# Nanobody design against a Pedobacter DUF3892 domain

This site asks a binder to cover aromatic and aliphatic side chains while accommodating the lysines, arginine and histidines among them. Nonpolar surface gains from burial, whereas charged and polar groups need either water or a suitable partner. The target is a DUF3892 domain-containing protein from Pedobacter, possibly just one domain of it. All structures and binding effects described here come from computation, not experiment.

Target sequence: MAFEVQIMCVNKTTKPDPHKRISSIGGEHKGKKWHISVETAIRGIEAGHWEFYTLVNDQKRYVEIAVSTQGNKYLATSDSADTLDLIGLENCTVHD

Starting nanobody: EVQLVESGGGLVQAGGSLRLSCVASGIKMDGDPSAWYRQPPGNERDWVATIFLESTKYADSVKGRFTVSRDNAKNTLYLQMNSLEPEDTATYYCWDNQEFIWGQGTLVTVSS

In silico complex, binder last:
Amino acid sequence: MAFEVQIMCVNKTTKPDPHKRISSIGGEHKGKKWHISVETAIRGIEAGHWEFYTLVNDQKRYVEIAVSTQGNKYLATSDSADTLDLIGLENCTVHD
Amino acid sequence: EVQLVESGGGLVQAGGSLRLSCVASGIKMDGDPSAWYRQPPGNERDWVATIFLESTKYADSVKGRFTVSRDNAKNTLYLQMNSLEPEDTATYYCWDNQEFIWGQGTLVTVSS
């Protein structure tokens, strides 16, 4: 069964394609920080080991794998076919 | 080159214990899920256990008997198997979320 994990942060690219804007996701799960690439996240979702969500106004928004018109897989929330909830998260880039 | 190498299998009598190891190279097993699967003779590969950070999940058939753990310093995934039953006979494979490559596996045979 899948671990249910909150995405709390993302890192972003400067790429113009909004479906390629997010490079990695991260957060804290049961006291431990984690940070993975979008590719690794997609593999884990497809393998059935992860189920990701964000919190918006204390409501869970589950993350789905979507496919762009060019055939590229990306992460989107279930309530829309876009990445607005994810793009609005803080950066995972840690301060030293 | 990414490799996962399983070891620790063997022949054991019912009620016995074995500890399997999976050593990874080419990747680090530290921020993503790692899992054990098993393939009984003549059957499909079945999920056994998954570890993510310090959280674990187990198939119902092995709960209370098997323990998955990970040593990040040694880049090694472990499966402690206790109270083994003949139904646990299978080739055991480790898996890490970063790659779709399976190793050769390690055979566990549990005799009655």

Numbering is sequential along each chain, not by an antibody scheme. The starting nanobody has no reliably predicted binding position, and each trial modifies the best design so far.

Trial 1. With tryptophan in place of Glu54 in the binder's CDR2, the modelled interface deteriorates. Neither version settles reliably on the target, so contacts cannot explain the difference. The swap is dropped.

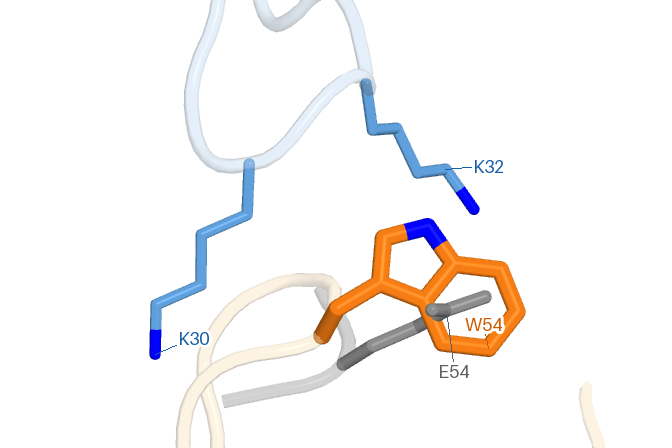
Tryptophan in place of Glu54 near target Lys30 and Lys32, with the old side chain gray, the new one orange and target residues blue. These views use one predicted model apiece and draw its polar contacts as dashes; only those that persist from model to model count as bonds in the text.

Trial 2. Tryptophan in place of Phe52, also in CDR2, is expected to enhance affinity greatly. The previously unplaced nanobody now takes a defined position, with Trp52 against target Phe3, Val5, His29, Trp34 and Trp50. The larger indole ring probably covers this mostly aromatic patch more fully than a phenyl ring can. This becomes the best design so far.

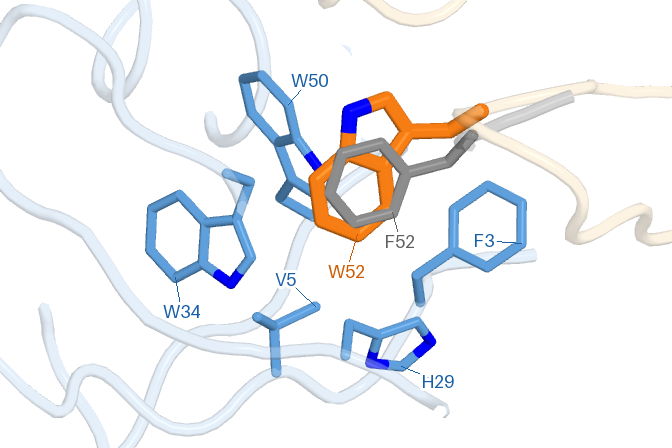
Tryptophan in place of Phe52, with target Phe3, Val5, His29, Trp34 and Trp50.

Trial 3. Arginine in place of Glu54 is expected to reduce affinity. The glutamate forms a salt bridge with target Lys32, while arginine finds no lasting partner, plausibly because it brings like charges together. A new hydrogen bond from binder Ser55 to target His29 does not compensate, and Glu54 stays.

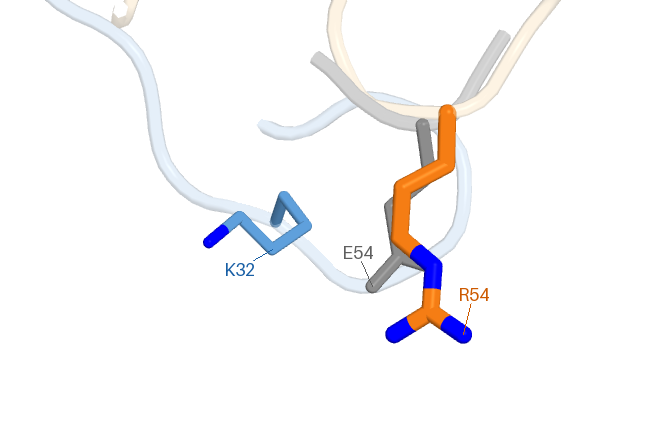
Arginine in place of Glu54, with target Lys32.

Trial 4. The modelled interface deteriorates with tryptophan in place of Ile51 in CDR2. Both side chains only graze target Phe3. Binder Leu53 and Ser55 gain contacts with target His29 and Lys30, but binder Lys57 and Asn97 stop packing against target Ala2 and Arg43. The added bulk seems to shift its surroundings without filling useful space, and Ile51 is retained.

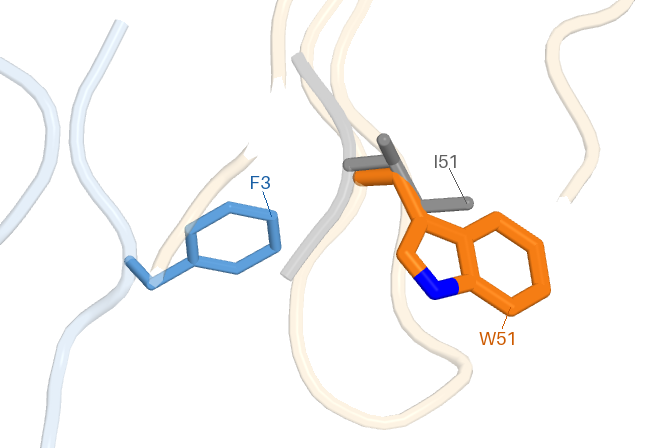
Tryptophan in place of Ile51, with target Phe3.

Trial 5. Tyrosine in place of Trp52, together with tyrosine in place of Thr56, is expected to reduce affinity sharply. The nanobody loses its defined position. Thr56 only brushes target Phe3, so removing the indole from the aromatic patch is the likelier cause, though the two CDR2 swaps are not separated. Both are discarded.

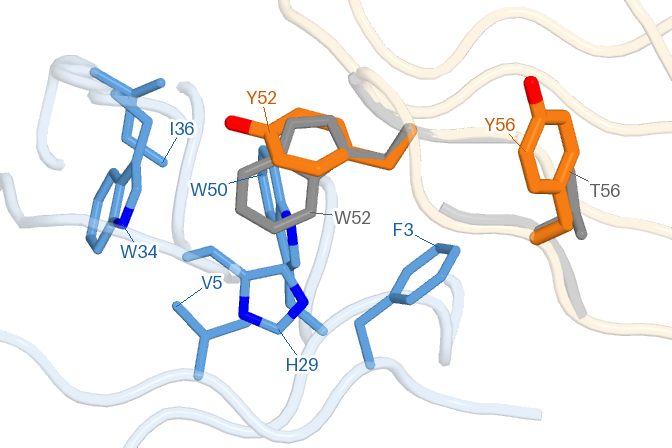
Tyrosines in place of Trp52 and Thr56, laid onto the earlier pose, with target Phe3, Val5, His29, Trp34 and Trp50.

Trial 6. With methionine in place of Ile51 and tyrosine in place of Trp52, the modelled interface deteriorates severely. Again no dependable binding position emerges. Tyr52 is common to both pairs, suggesting that its smaller, more polar ring is a poor substitute, although methionine may contribute. Neither swap is kept.

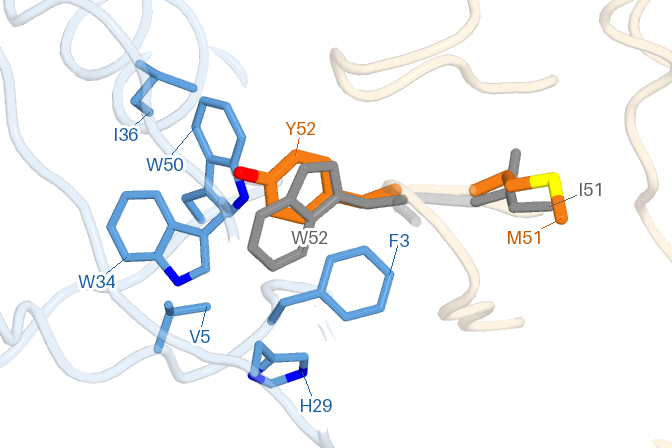
Methionine in place of Ile51 and tyrosine in place of Trp52, laid onto the earlier pose, with target Phe3, Trp34 and Trp50.

Trial 7. Alanine in place of Gln98 and asparagine in place of Phe100, both in CDR3, improve the modelled interface. Position 98 keeps its hydrogen bond to target Arg43, which uses the binder's backbone and so needs no glutamine. Phe100 only skims target Ala47, whereas Asn100 rests against Arg43. Elsewhere, binder Lys57 leaves target Ala2. Smaller side chains may let the loop sit better against the target's helix, but neither swap can be credited alone. Both are carried forward.

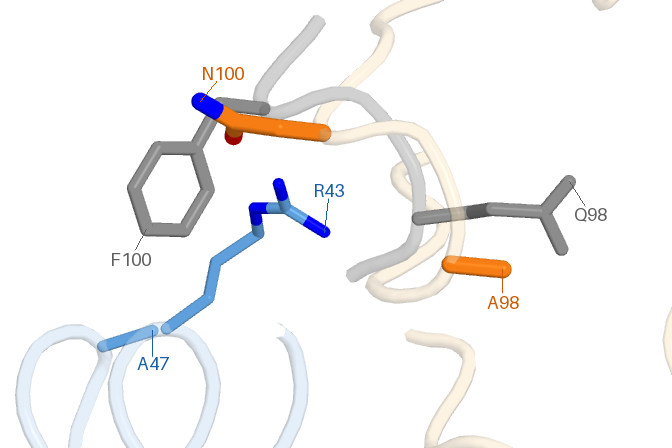
Alanine in place of Gln98 and asparagine in place of Phe100, with target Arg43 and Ala47.

Trial 8. Asparagine in place of Glu99 in CDR3 leaves the modelled interface about the same. Either residue just reaches target Arg43, and binder Trp95 gains packing against that arginine. The negative charge apparently contributes little here, and Glu99 remains.

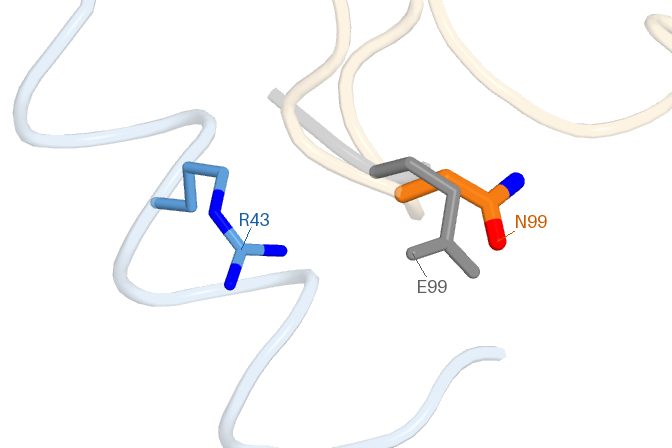
Asparagine in place of Glu99, with target Arg43.

Trial 9. Histidine in place of Asp32 in CDR1 is expected to reduce affinity. The aspartate lightly touches target Ile36, Thr40 and Trp50. Histidine packs against Trp50, and binder Leu53 gains contact with target Lys32, so the contacts do not account for the decline. Asp32 is kept.

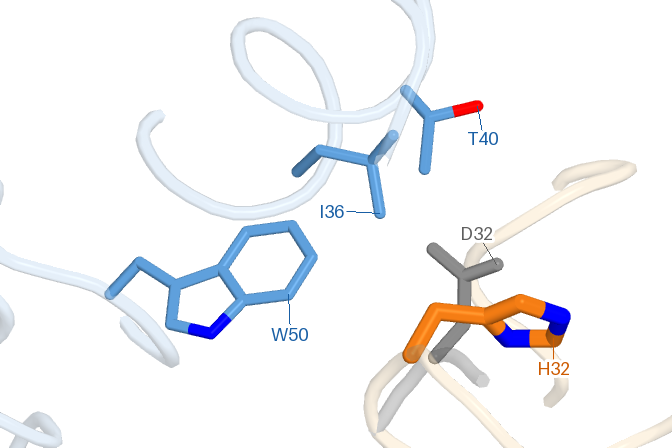
Histidine in place of Asp32, with target Ile36, Thr40 and Trp50.

Trial 10. The modelled interface deteriorates markedly with histidine in place of Thr50 and tryptophan in place of Ile51. Thr50 in CDR2 lies against target Phe3 and His49 and hydrogen-bonds to the latter, while the variant has no reliable position. Trp51 alone was already unfavorable in an earlier background, and histidine may add to the harm by crowding a spot suited to a small hydroxyl side chain. The pair is dropped.

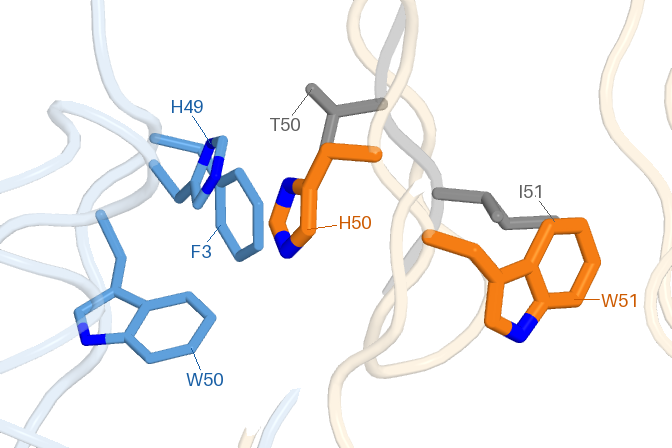
Histidine in place of Thr50 and tryptophan in place of Ile51, with target Phe3, His49 and Trp50.

Trial 11. Valine in place of Trp52 is expected to reduce affinity greatly. The packing across the target's aromatic patch gives way to an uncertain placement. Valine is nonpolar but short, so hydrophobicity alone appears insufficient without a broad ring. Trp52 stays.

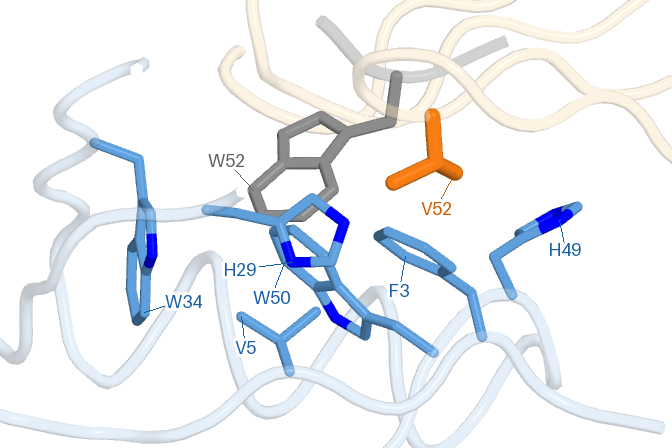
Valine in place of Trp52, with target Phe3, Val5, His29, Trp34 and Trp50.

Trial 12. With alanine in place of Gly31 in CDR1, expected affinity is essentially unchanged. Glycine grazes target Ile36, alanine also brushes Trp50, and binder Lys57 regains target Ala2. The methyl group seems to be tolerated without burying much, and it is not adopted.

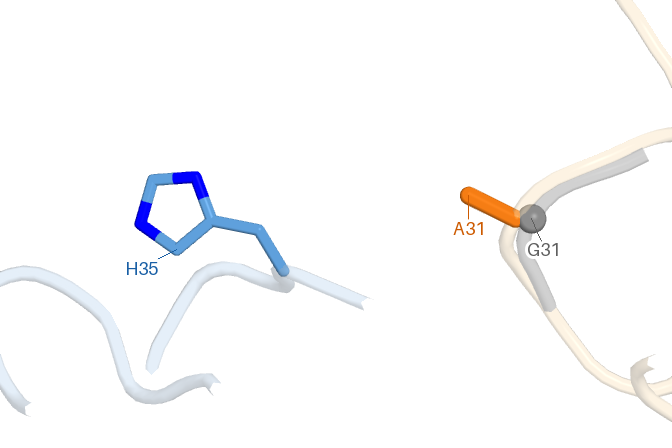
Alanine in place of Gly31, with target His35.

Trial 13. Tryptophan in place of Leu53 in CDR2 makes the modelled interface deteriorate steeply. Leucine's light touches on target His29, Lys32 and Trp34 become full packing. Binder Lys57 gains target Ala2, while binder Glu54 stops packing against Lys32. The ring may crowd its neighbor, but these contacts do not explain so large a loss. Leu53 is retained.

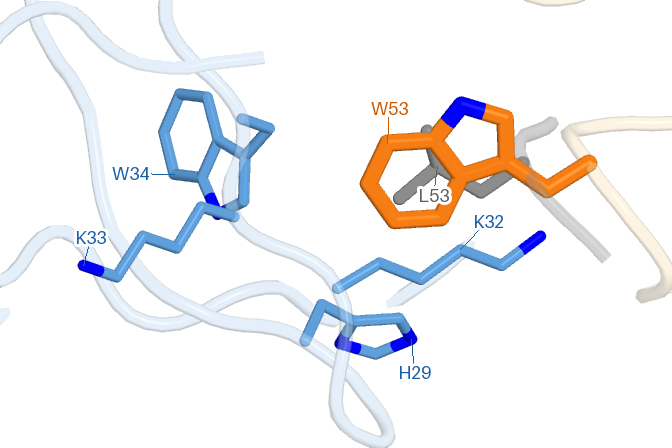
Tryptophan in place of Leu53, with target His29, Lys32, Lys33 and Trp34.

Trial 14. Leucine in place of Lys57 in CDR2 is expected to reduce affinity substantially. Lysine lies along target Met1 and Phe3, and leucine keeps both while adding Ala2 and His49. The contacts leave the result unexplained, though a flexible chain with a water-friendly tip may suit this spot better than a branched, nonpolar one. The swap is discarded.

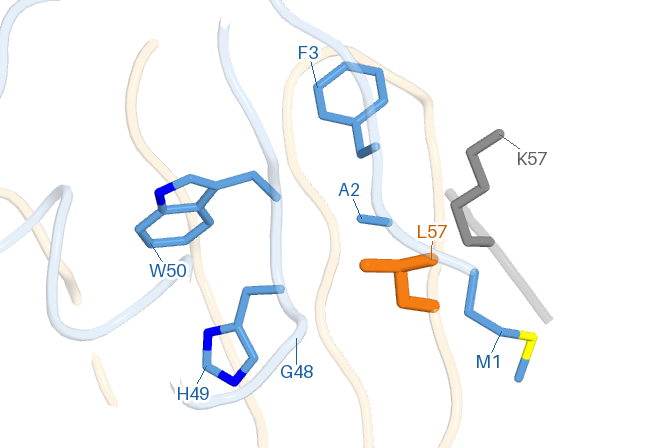
Leucine in place of Lys57, with target Met1, Ala2, Phe3 and His49.

Trial 15. With isoleucine in place of Asp32, the modelled interface deteriorates. Of the aspartate's light contacts with target Ile36, Thr40 and Trp50, only Thr40 remains, and binder Asn97 loses its packing against target Arg43. As with histidine, a larger, uncharged residue is no help, so Asp32 stays.

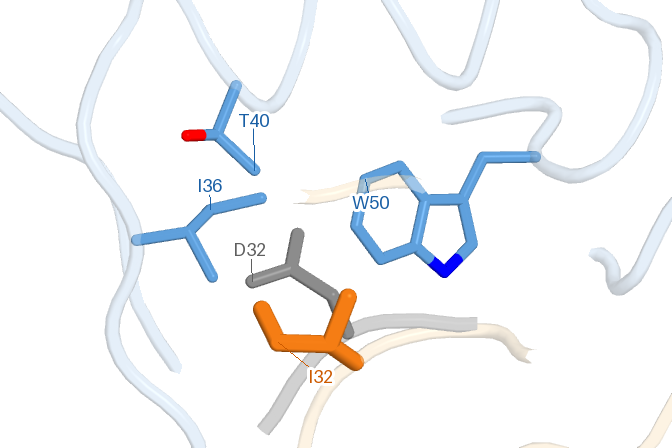
Isoleucine in place of Asp32, with target Ile36, Thr40 and Trp50.

Trial 16. Valine in place of Ile51 makes little difference to expected affinity. Both only skim target Phe3, and packing against target Lys32 passes from binder Glu54 to Leu53. This position seems to accept a slightly smaller side chain more readily than a much larger one. Ile51 remains.

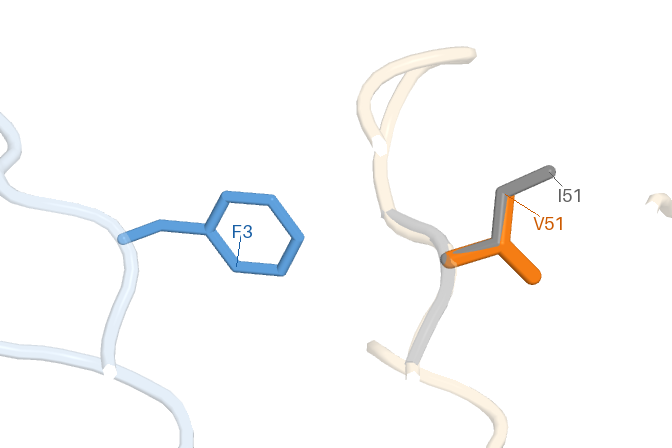
Valine in place of Ile51, with target Phe3.

Trial 17. Leucine in place of Asp32 is expected to reduce affinity. It packs against target Thr40, which aspartate only brushes, and binder Leu53 gains target Lys32. Every replacement so far fares worse despite different contacts, suggesting that aspartate's small size or charge matters, perhaps for the shape of CDR1. The swap is dropped.

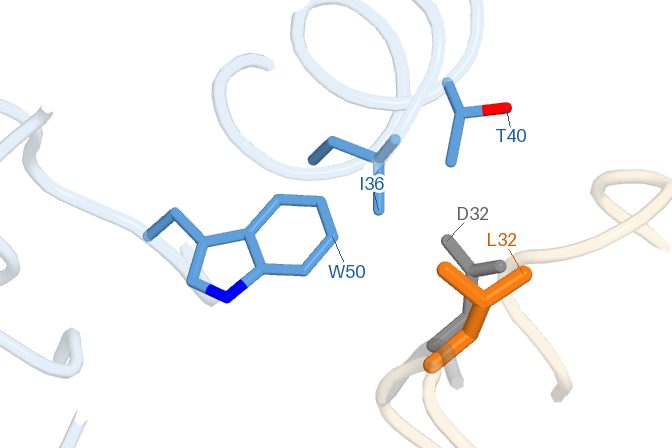
Leucine in place of Asp32, with target Ile36, Thr40 and Trp50.

Trial 18. The modelled interface holds steady with aspartate in place of Glu54. The shorter acid preserves both the packing and the salt bridge with target Lys32, which binder Leu53 now also packs against. Set beside tryptophan and arginine, this suggests that negative charge matters more than length. Glu54 is kept.

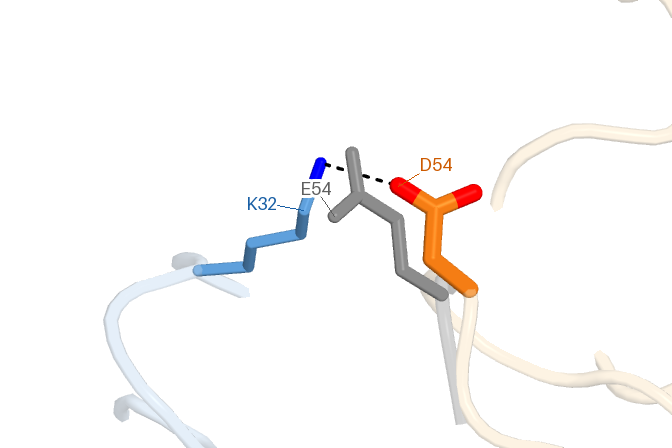
Aspartate in place of Glu54, with target Lys32.

Trial 19. With leucine in place of Pro33 in CDR1, the modelled interface improves greatly. Both residues lie against target His49 and Trp50, but leucine may fill the space beside these rings better or free the loop's backbone. Binder Trp47 gains target His49, Lys57 regains target Ala2, and Trp95 moves from target Ala47 to Arg43. The benefit comes despite losing hydrogen bonds from binder Asn97 to the backbone of target Gly44 and from the backbone of binder Ala98 to Arg43. The swap is kept.

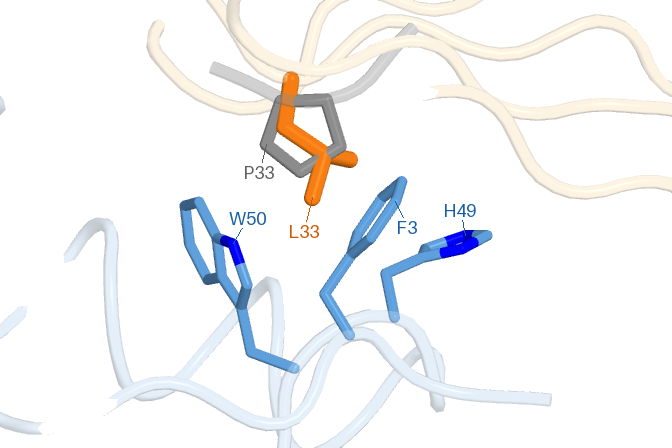
Leucine in place of Pro33, with target Phe3, His49 and Trp50.

The best design overall carries Leu33, Trp52, Ala98 and Asn100. Its interface is confidently modelled, and its predicted affinity is far better than that of the starting nanobody.

Final sequence: EVQLVESGGGLVQAGGSLRLSCVASGIKMDGDLSAWYRQPPGNERDWVATIWLESTKYADSVKGRFTVSRDNAKNTLYLQMNSLEPEDTATYYCWDNAENIWGQGTLVTVSS

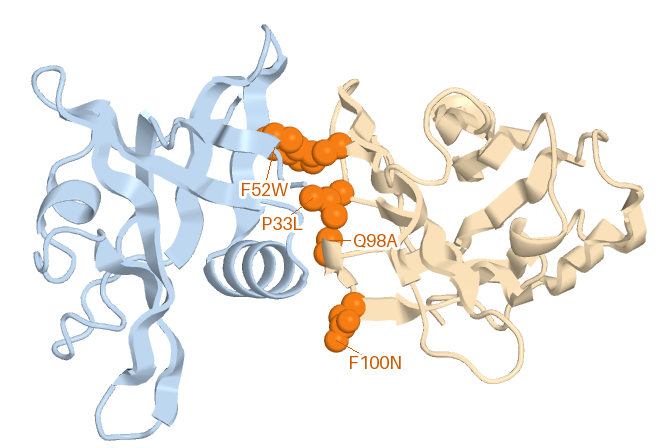
The final complex, with the target pale blue, the binder pale orange and side chains that differ from the start as orange spheres.

The predictions favor a binder anchored by tryptophan at position 52, spanning target Phe3, Val5, His29, Trp34 and Trp50, with leucine at 33 against target His49 and Trp50. Target His49 also takes hydrogen bonds from binder Thr50 and framework Tyr37, and packing from binder Trp47 and Trp95. Around this core, the models prefer an acid at 54 for target Lys32, lysine at 57 along the target's N-terminus, and aspartate at 32. In CDR3 they favor Ala98 and Asn100 as a pair, with Asn97 hydrogen-bonding to target Thr40 and Arg43.

The swaps to avoid, by these predictions, are smaller residues at 52, tryptophan at 51, 53 or 54, arginine at 54, leucine at 57 and larger uncharged residues at 32. Extra bulk or nonpolar contact does not by itself make a better modelled interface on this target.